The target is a winged helix-turn-helix domain-containing protein from Bacteroidales.

Target sequence: MIELIGTNAGLVWNVLNEGGKMSFKAVKKATKIKAEKDMYAAFGWLAKEGKLAFEEIEGEMYVSLV

Starting nanobody, numbered sequentially along the chain: QVQLVETGGGLVQAGGSLRLSCAASGRTISDYPMAWFRQAPGTEREFVALIFFFGLALYADSVKGRFVISRDNDKNMAYLQMNSLKSEDTAIYYCGAVEEFDEDTIKEPEEYPYWGQGTQVTVSS

Here is the predicted structure of the unmutated complex.
Amino acid sequence: MIELIGTNAGLVWNVLNEGGKMSFKAVKKATKIKAEKDMYAAFGWLAKEGKLAFEEIEGEMYVSLV
Amino acid sequence: QVQLVETGGGLVQAGGSLRLSCAASGRTISDYPMAWFRQAPGTEREFVALIFFFGLALYADSVKGRFVISRDNDKNMAYLQMNSLKSEDTAIYYCGAVEEFDEDTIKEPEEYPYWGQGTQVTVSS
Repeated sequence: MIELIGTNAGLVWNVLNEGGKMSFKAVKKATKIKAEKDMYAAFGWLAKEGKLAFEEIEGEMYVSLV
Repeated sequence: QVQLVETGGGLVQAGGSLRLSCAASGRTISDYPMAWFRQAPGTEREFVALIFFFGLALYADSVKGRFVISRDNDKNMAYLQMNSLKSEDTAIYYCGAVEEFDEDTIKEPEEYPYWGQGTQVTVSS
């Protein structure tokens, strides 16, 4: 569980570092994380470390590195 | 099962403020989205605001800039600070929670299996 979350957090960080601000759907696709719940756990991990910002643009949710 | 109890409703003059609280009990819902919906007589339940456990808050356009949703995951609480209230905000306000959701439909009341009984907010002119 912790190893999975840490691995997924690294994947999320890497795709955001290269791609900038990305939609939740684009992050899921780029990281190949299968379950949205696992992606949200990775978001929680990085957000607790102060590394993420979130926003809604025209009804779609986006995430970026701080 | 999850049980939700709203408090904090009441009568307030236009331009005033109220703070609603939603207490969750039963199983742990610290990673569930929590939301506020409202329903005026003769209408369908409409989305007001929601907040994810990781801090993203979404708002209906009609309340953006006036209402602030927050949560305290340690206490299983969600809050709705309502400022600059208008007569159009008069409704029964419901707290909802959902474990599994689709981001395209999370603002739809049909996505929420868990609801409180509601708290009345009345805004007088």

All structures and binding effects described here were computed, not measured in a laboratory.

Round 1 changed the binder's phenylalanine 54 to leucine and leucine 58 to valine, and predicted binding was weaker than that of the starting design. In the CDR2 loop, binder Phe54 had nestled among the target's Phe24, Tyr40, Phe43 and Phe54, while Leu58 lay against target Glu56 and Met61. The variant could not be placed reliably, perhaps because the smaller side chains left gaps.

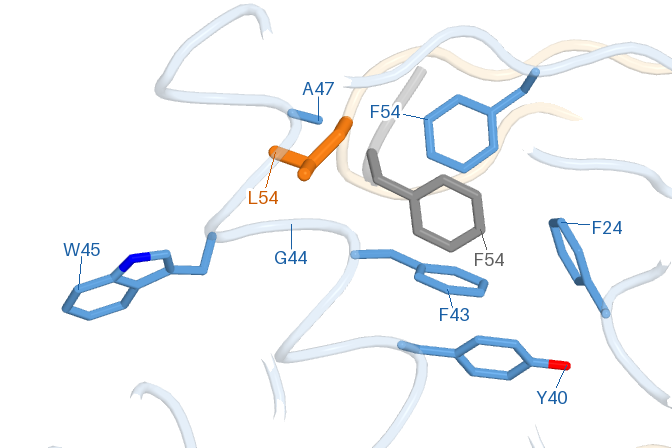
Phenylalanine 54 to leucine, overlaid on the earlier pose, with the old side chain gray, the new one orange and target residues including Phe24, Tyr40, Phe43 and Phe54 blue. Here and below, any dashes link polar atoms that lie close in one sampled model; only those that persist from model to model count as bonds in the text.

Round 2 swapped leucine 58 to lysine, and the nanobody ended up a weaker predicted binder. Lysine might have paired with the target's Glu56, but no clear binding position emerged. A charged group may be a poor substitute for leucine against target Met61.

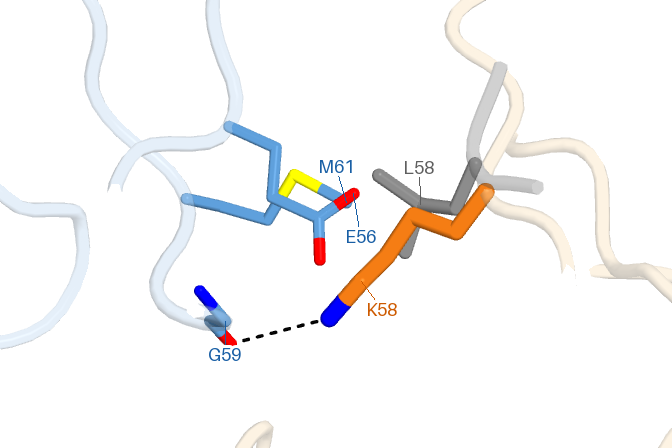
Leucine 58 to lysine, near target Glu56, Gly59 and Met61.

In round 3, as a result of changing leucine 58 to lysine and glutamate 103 to phenylalanine, predicted affinity decreased. Binder Glu103, in CDR3, had touched the target's Lys25 and Met61, close to its negatively charged Glu36 and Glu60. Any relief from repulsion was apparently not enough, and the new contacts were uncertain.

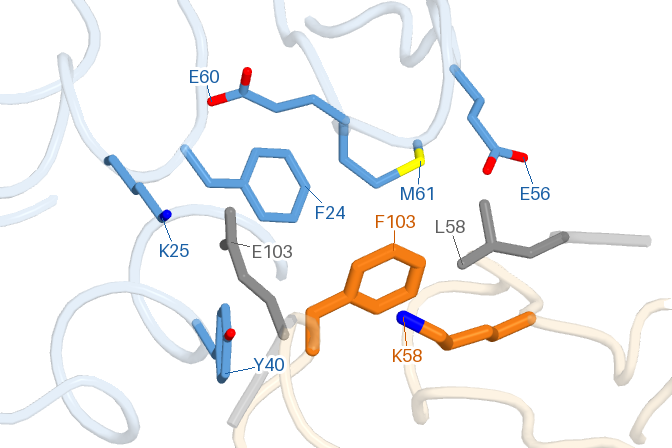
Glutamate 103 to phenylalanine and leucine 58 to lysine, near target Phe24, Lys25, Glu56 and Met61.

Round 4 changed leucine 56 to isoleucine. Judged against the starting design, the modelled hold on the target was looser. This CDR2 leucine had rested on the target's Phe24, Phe54, Glu55 and Met61. Isoleucine branches closer to the backbone and may fit that patch poorly, though there was no dependable structure to check.

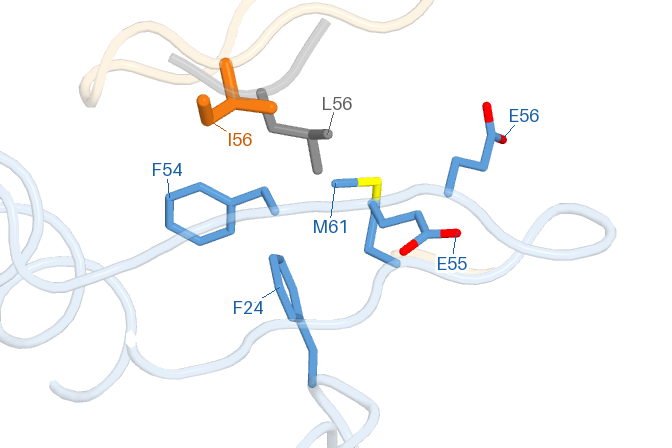
Leucine 56 to isoleucine, among target Phe24, Phe54, Glu55 and Met61.

Round 5's changes, glutamate 103 to phenylalanine and lysine 107 to proline, were predicted to be detrimental to binding. Lys107, in the binder's CDR3, had formed a salt bridge with target Glu56. Proline cannot make that bridge and also constrains the backbone, but with two changes and an unresolved complex, the cause remained open.

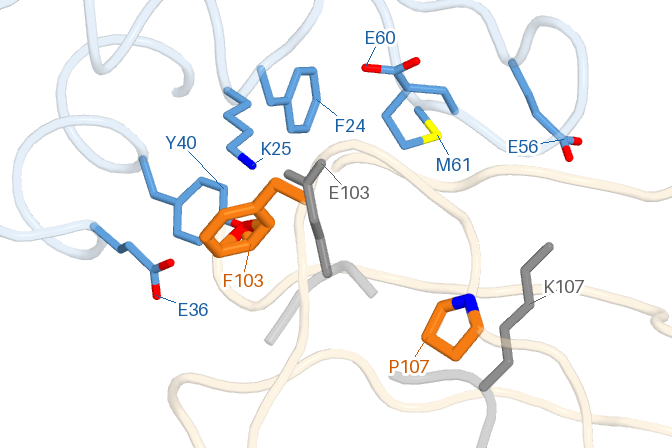
Glutamate 103 to phenylalanine and lysine 107 to proline, near target Lys25, Glu36, Glu56 and Met61.

In round 6, changing phenylalanine 53 to tyrosine and phenylalanine 101 to arginine appeared to compromise predicted binding. Both binder rings, from CDR2 and CDR3 respectively, had leaned on the target's Tyr40. The variant's placement was doubtful, and more polar side chains may suit that aromatic surface less well.

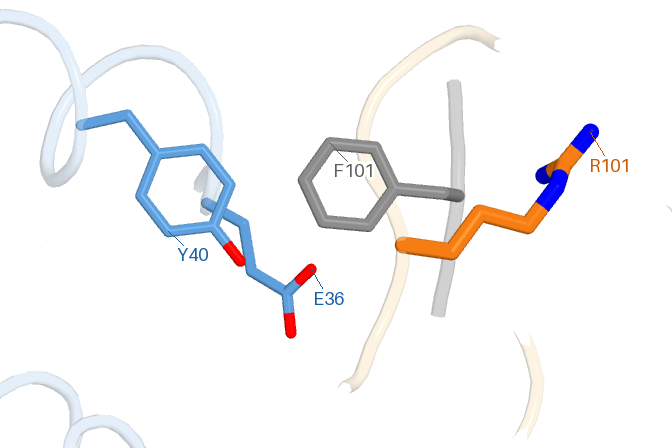
Phenylalanine 101 to arginine, overlaid on the earlier pose beside target Glu36 and Tyr40.

Round 7 changed leucine 56 to methionine, and predicted binding was stronger than that of the starting design. Methionine kept leucine's contacts with the target's Phe24, Phe54, Glu55 and Met61, and also reached its Glu56. The longer, unbranched side chain probably followed this surface more closely. This became the best design so far.

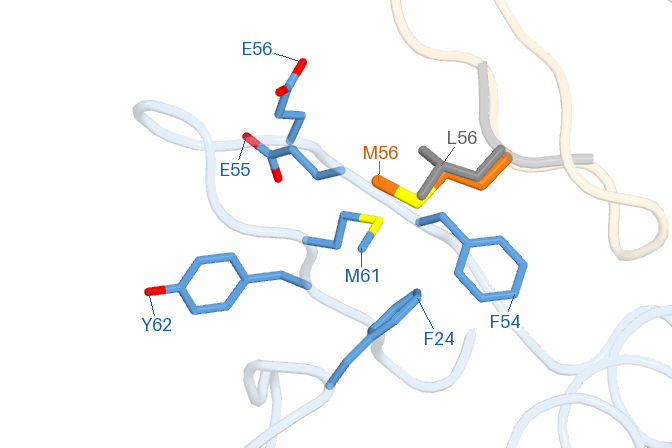
Leucine 56 to methionine, among target Phe24, Phe54, Glu55, Glu56 and Met61.

Round 8 swapped phenylalanine 52 to tyrosine and phenylalanine 101 to asparagine, leaving a far weaker predicted binder than the Met56 design. Binder Phe52 had touched target Met61, and binder Phe101 target Tyr40. No convincing complex emerged. Losing the ring at 101 or adding a hydroxyl at 52 could each have disturbed the packing.

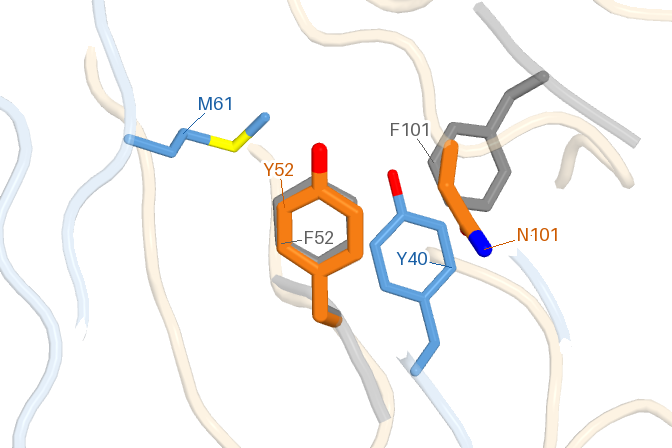
Phenylalanine 101 to asparagine and phenylalanine 52 to tyrosine, overlaid on the earlier pose with target Tyr40 and Met61.

As a result of round 9's changes, phenylalanine 101 to tryptophan and glutamate 103 to leucine, computed affinity fell sharply. In the best design so far, Phe101 met target Tyr40, and Glu103 now lay against target Phe24 and Met61, near Glu36. Both replacements were chemically plausible, so the old contacts did not explain the loss, and the new ones could not be established.

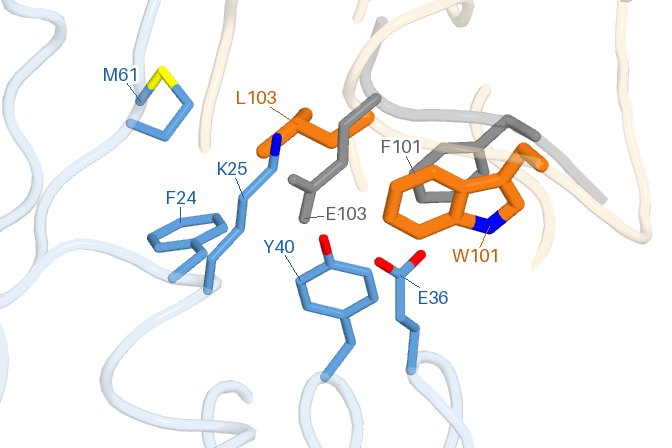
Glutamate 103 to leucine and phenylalanine 101 to tryptophan, near target Phe24, Glu36, Tyr40 and Met61.

Round 10 changed lysine 107 to histidine. Judged against the best design so far, the predicted hold was much looser. The variant had no well-defined position on the target. Histidine is shorter than lysine and mostly uncharged at neutral pH, so it probably could not sustain the salt bridge to target Glu56.

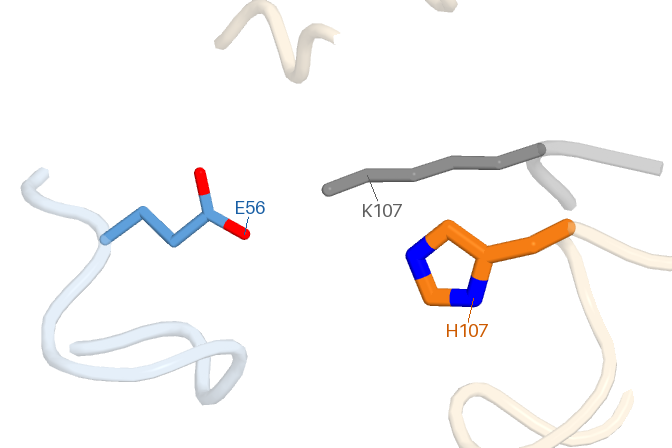
Lysine 107 to histidine, beside target Glu56.

Applied in round 11, glutamate 103 to arginine was predicted to be highly detrimental to binding. Reversing the charge might have attracted target Glu36, but no trustworthy arrangement was found. A long, positive side chain may sit badly by the target's hydrophobic Phe24 and Met61 and its positive Lys25.

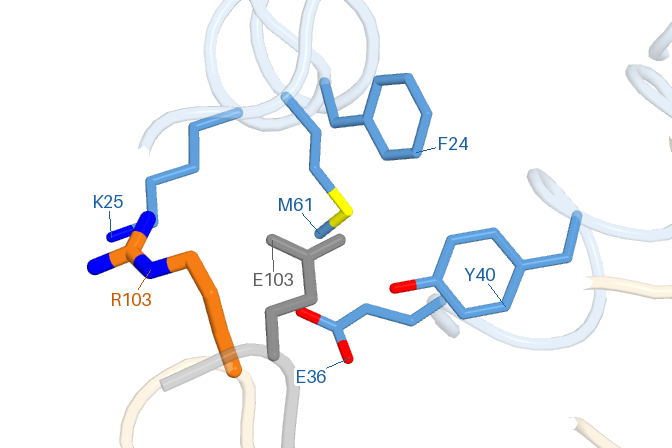
Glutamate 103 to arginine, overlaid on the earlier pose near target Phe24, Lys25, Glu36 and Met61.

In round 12, changing leucine 58 to valine and phenylalanine 101 to tryptophan appeared to impair modelled binding. The shorter valine only grazed the target's Glu56 and Met61, where leucine had made fuller contact, and tryptophan met the same target Tyr40 as before. The pair may have given up packing without gaining a new partner.

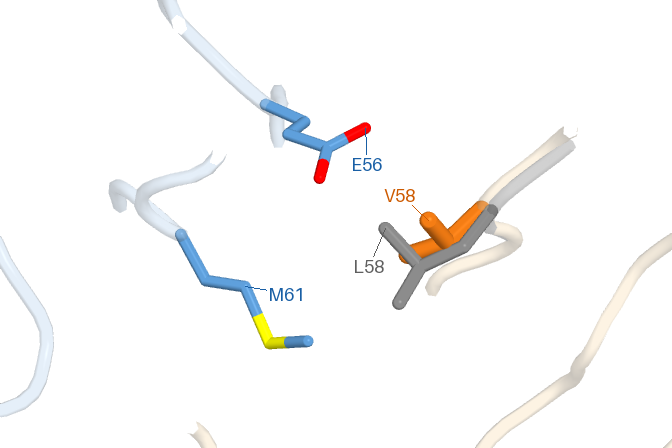
Leucine 58 to valine, beside target Glu56 and Met61.

Round 13 changed leucine 58 to phenylalanine, and predicted binding was far weaker than that of the best design so far. The new contacts could not be read reliably, but a rigid ring may be too bulky for leucine's place against target Glu56 and Met61.

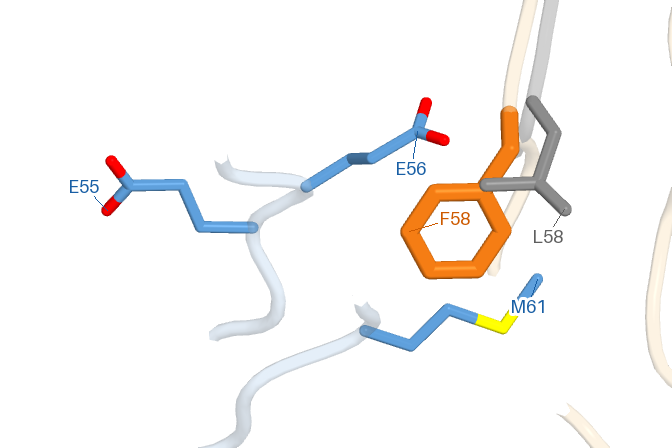
Leucine 58 to phenylalanine, beside target Glu55, Glu56 and Met61.

Round 14 swapped leucine 58 to valine and glutamate 103 to leucine, and the nanobody ended up a stronger predicted binder. Its Val58 kept contact with target Met61 but let go of Glu56. Its Leu103 lay against target Phe24 and Met61 as glutamate had, without placing a negative charge near Glu36.

That closer chemical match may explain the gain, although neither change was tried alone and each had lost when paired with tryptophan at 101. Both were carried forward alongside Met56.

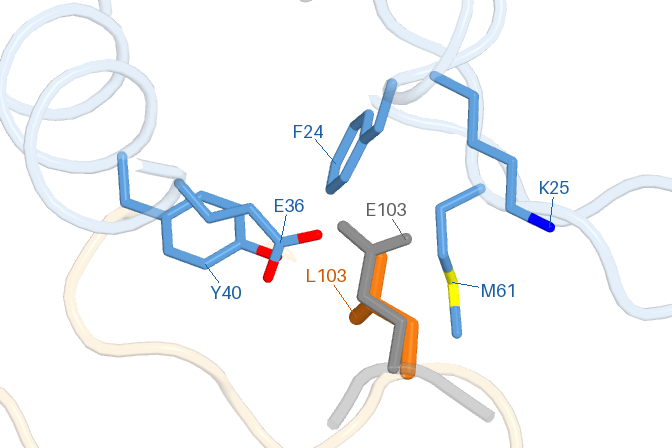
Glutamate 103 to leucine, near target Phe24, Glu36 and Met61.

In round 15, as a result of changing glutamate 100 to aspartate and phenylalanine 101 to tryptophan, predicted affinity decreased. Neither acid at binder position 100, in CDR3, made lasting contact with the target, and both rings at 101 rested on target Tyr40. The contacts offered no explanation.

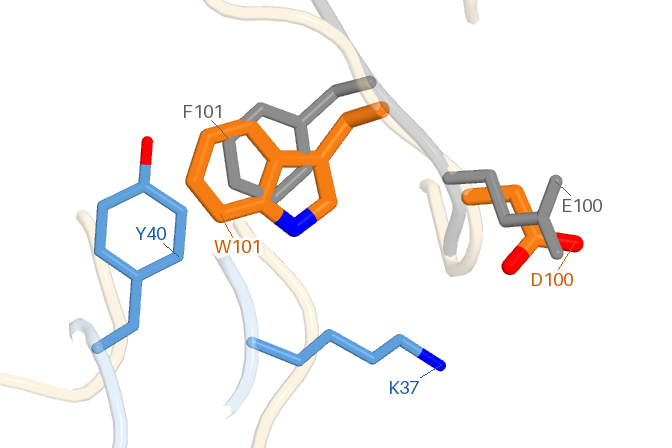
Phenylalanine 101 to tryptophan and glutamate 100 to aspartate, with target Lys37 and Tyr40.

Round 16 changed methionine 56 to asparagine. Against the best design so far, the computed hold was far looser. Methionine had spanned the target's Phe24, Phe54, Glu55, Glu56 and Met61, whereas the variant could not be positioned with confidence. Asparagine is probably too short and polar to cover that patch.

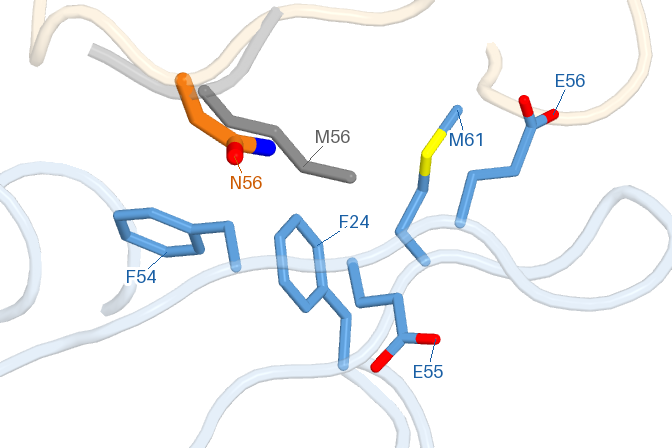
Methionine 56 to asparagine, overlaid on the earlier pose among target Phe24, Phe54 and Met61.

Round 17's changes, proline 33 to isoleucine and phenylalanine 101 to tryptophan, were predicted to benefit binding. Binder position 33, in CDR1, had no persistent target contact before or after, and Trp101 took over the contact with target Tyr40, so contacts alone did not explain the gain.

Since every earlier pairing with Trp101 had lost, isoleucine may have helped by reshaping or supporting the binding loops, but its effect was never isolated. Both changes were kept.

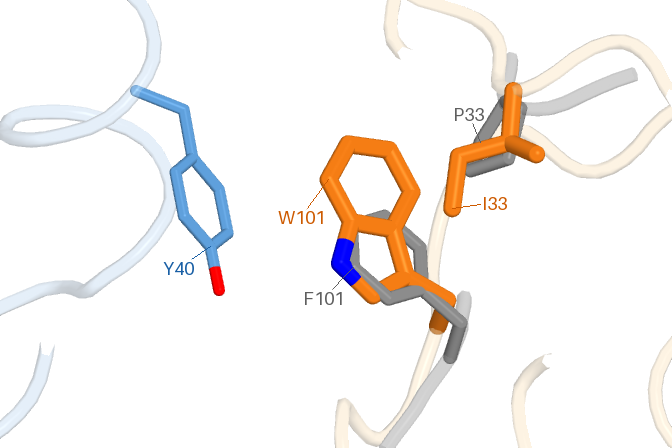
Phenylalanine 101 to tryptophan and proline 33 to isoleucine, with target Tyr40.

The best design overall carried Ile33, Met56, Val58, Trp101 and Leu103. It was predicted to bind far better than the starting nanobody, with a confidently modelled interface.

Final sequence: QVQLVETGGGLVQAGGSLRLSCAASGRTISDYIMAWFRQAPGTEREFVALIFFFGMAVYADSVKGRFVISRDNDKNMAYLQMNSLKSEDTAIYYCGAVEEWDLDTIKEPEEYPYWGQGTQVTVSS

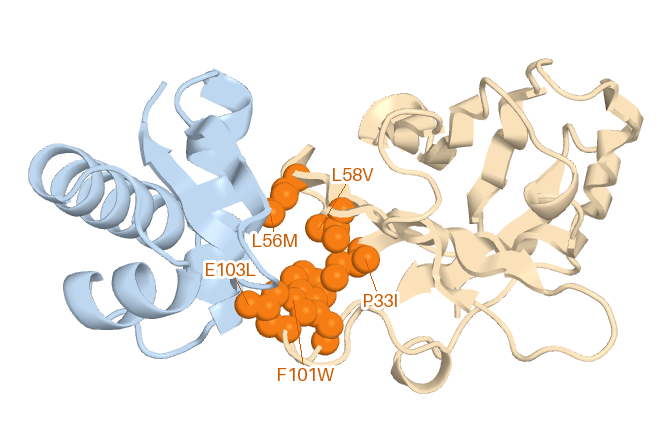
The whole final complex, with the target pale blue, the binder pale orange and side chains that differ from the start as orange spheres.

For this target, the predictions favored a largely hydrophobic binding surface with a well-placed positive charge. Aromatic rings covered the helical part of the site: binder Phe53 on target Tyr40 and Ala41, binder Trp101 on target Tyr40, and binder Phe54 among the target's Phe24, Tyr40, Phe43 and, on a neighboring strand, Phe54.

Around the target's Met61, they favored nonpolar side chains of moderate size. Flexible methionine did best of those tried at binder position 56, while valine at 58 and leucine at 103 helped as a pair. Lysine at 107 supplied the salt bridge to target Glu56.

The predictions argued against isoleucine or asparagine at binder position 56, lysine or phenylalanine at 58, arginine at 103, and giving up Lys107. Variants that removed a ring at 54 or 101 also lost, though always alongside another change. Combinations needed to be judged as a whole: Trp101 and Leu103 together sharply lowered predicted binding in one background, yet both belonged to the best design once Val58 and Ile33 were present.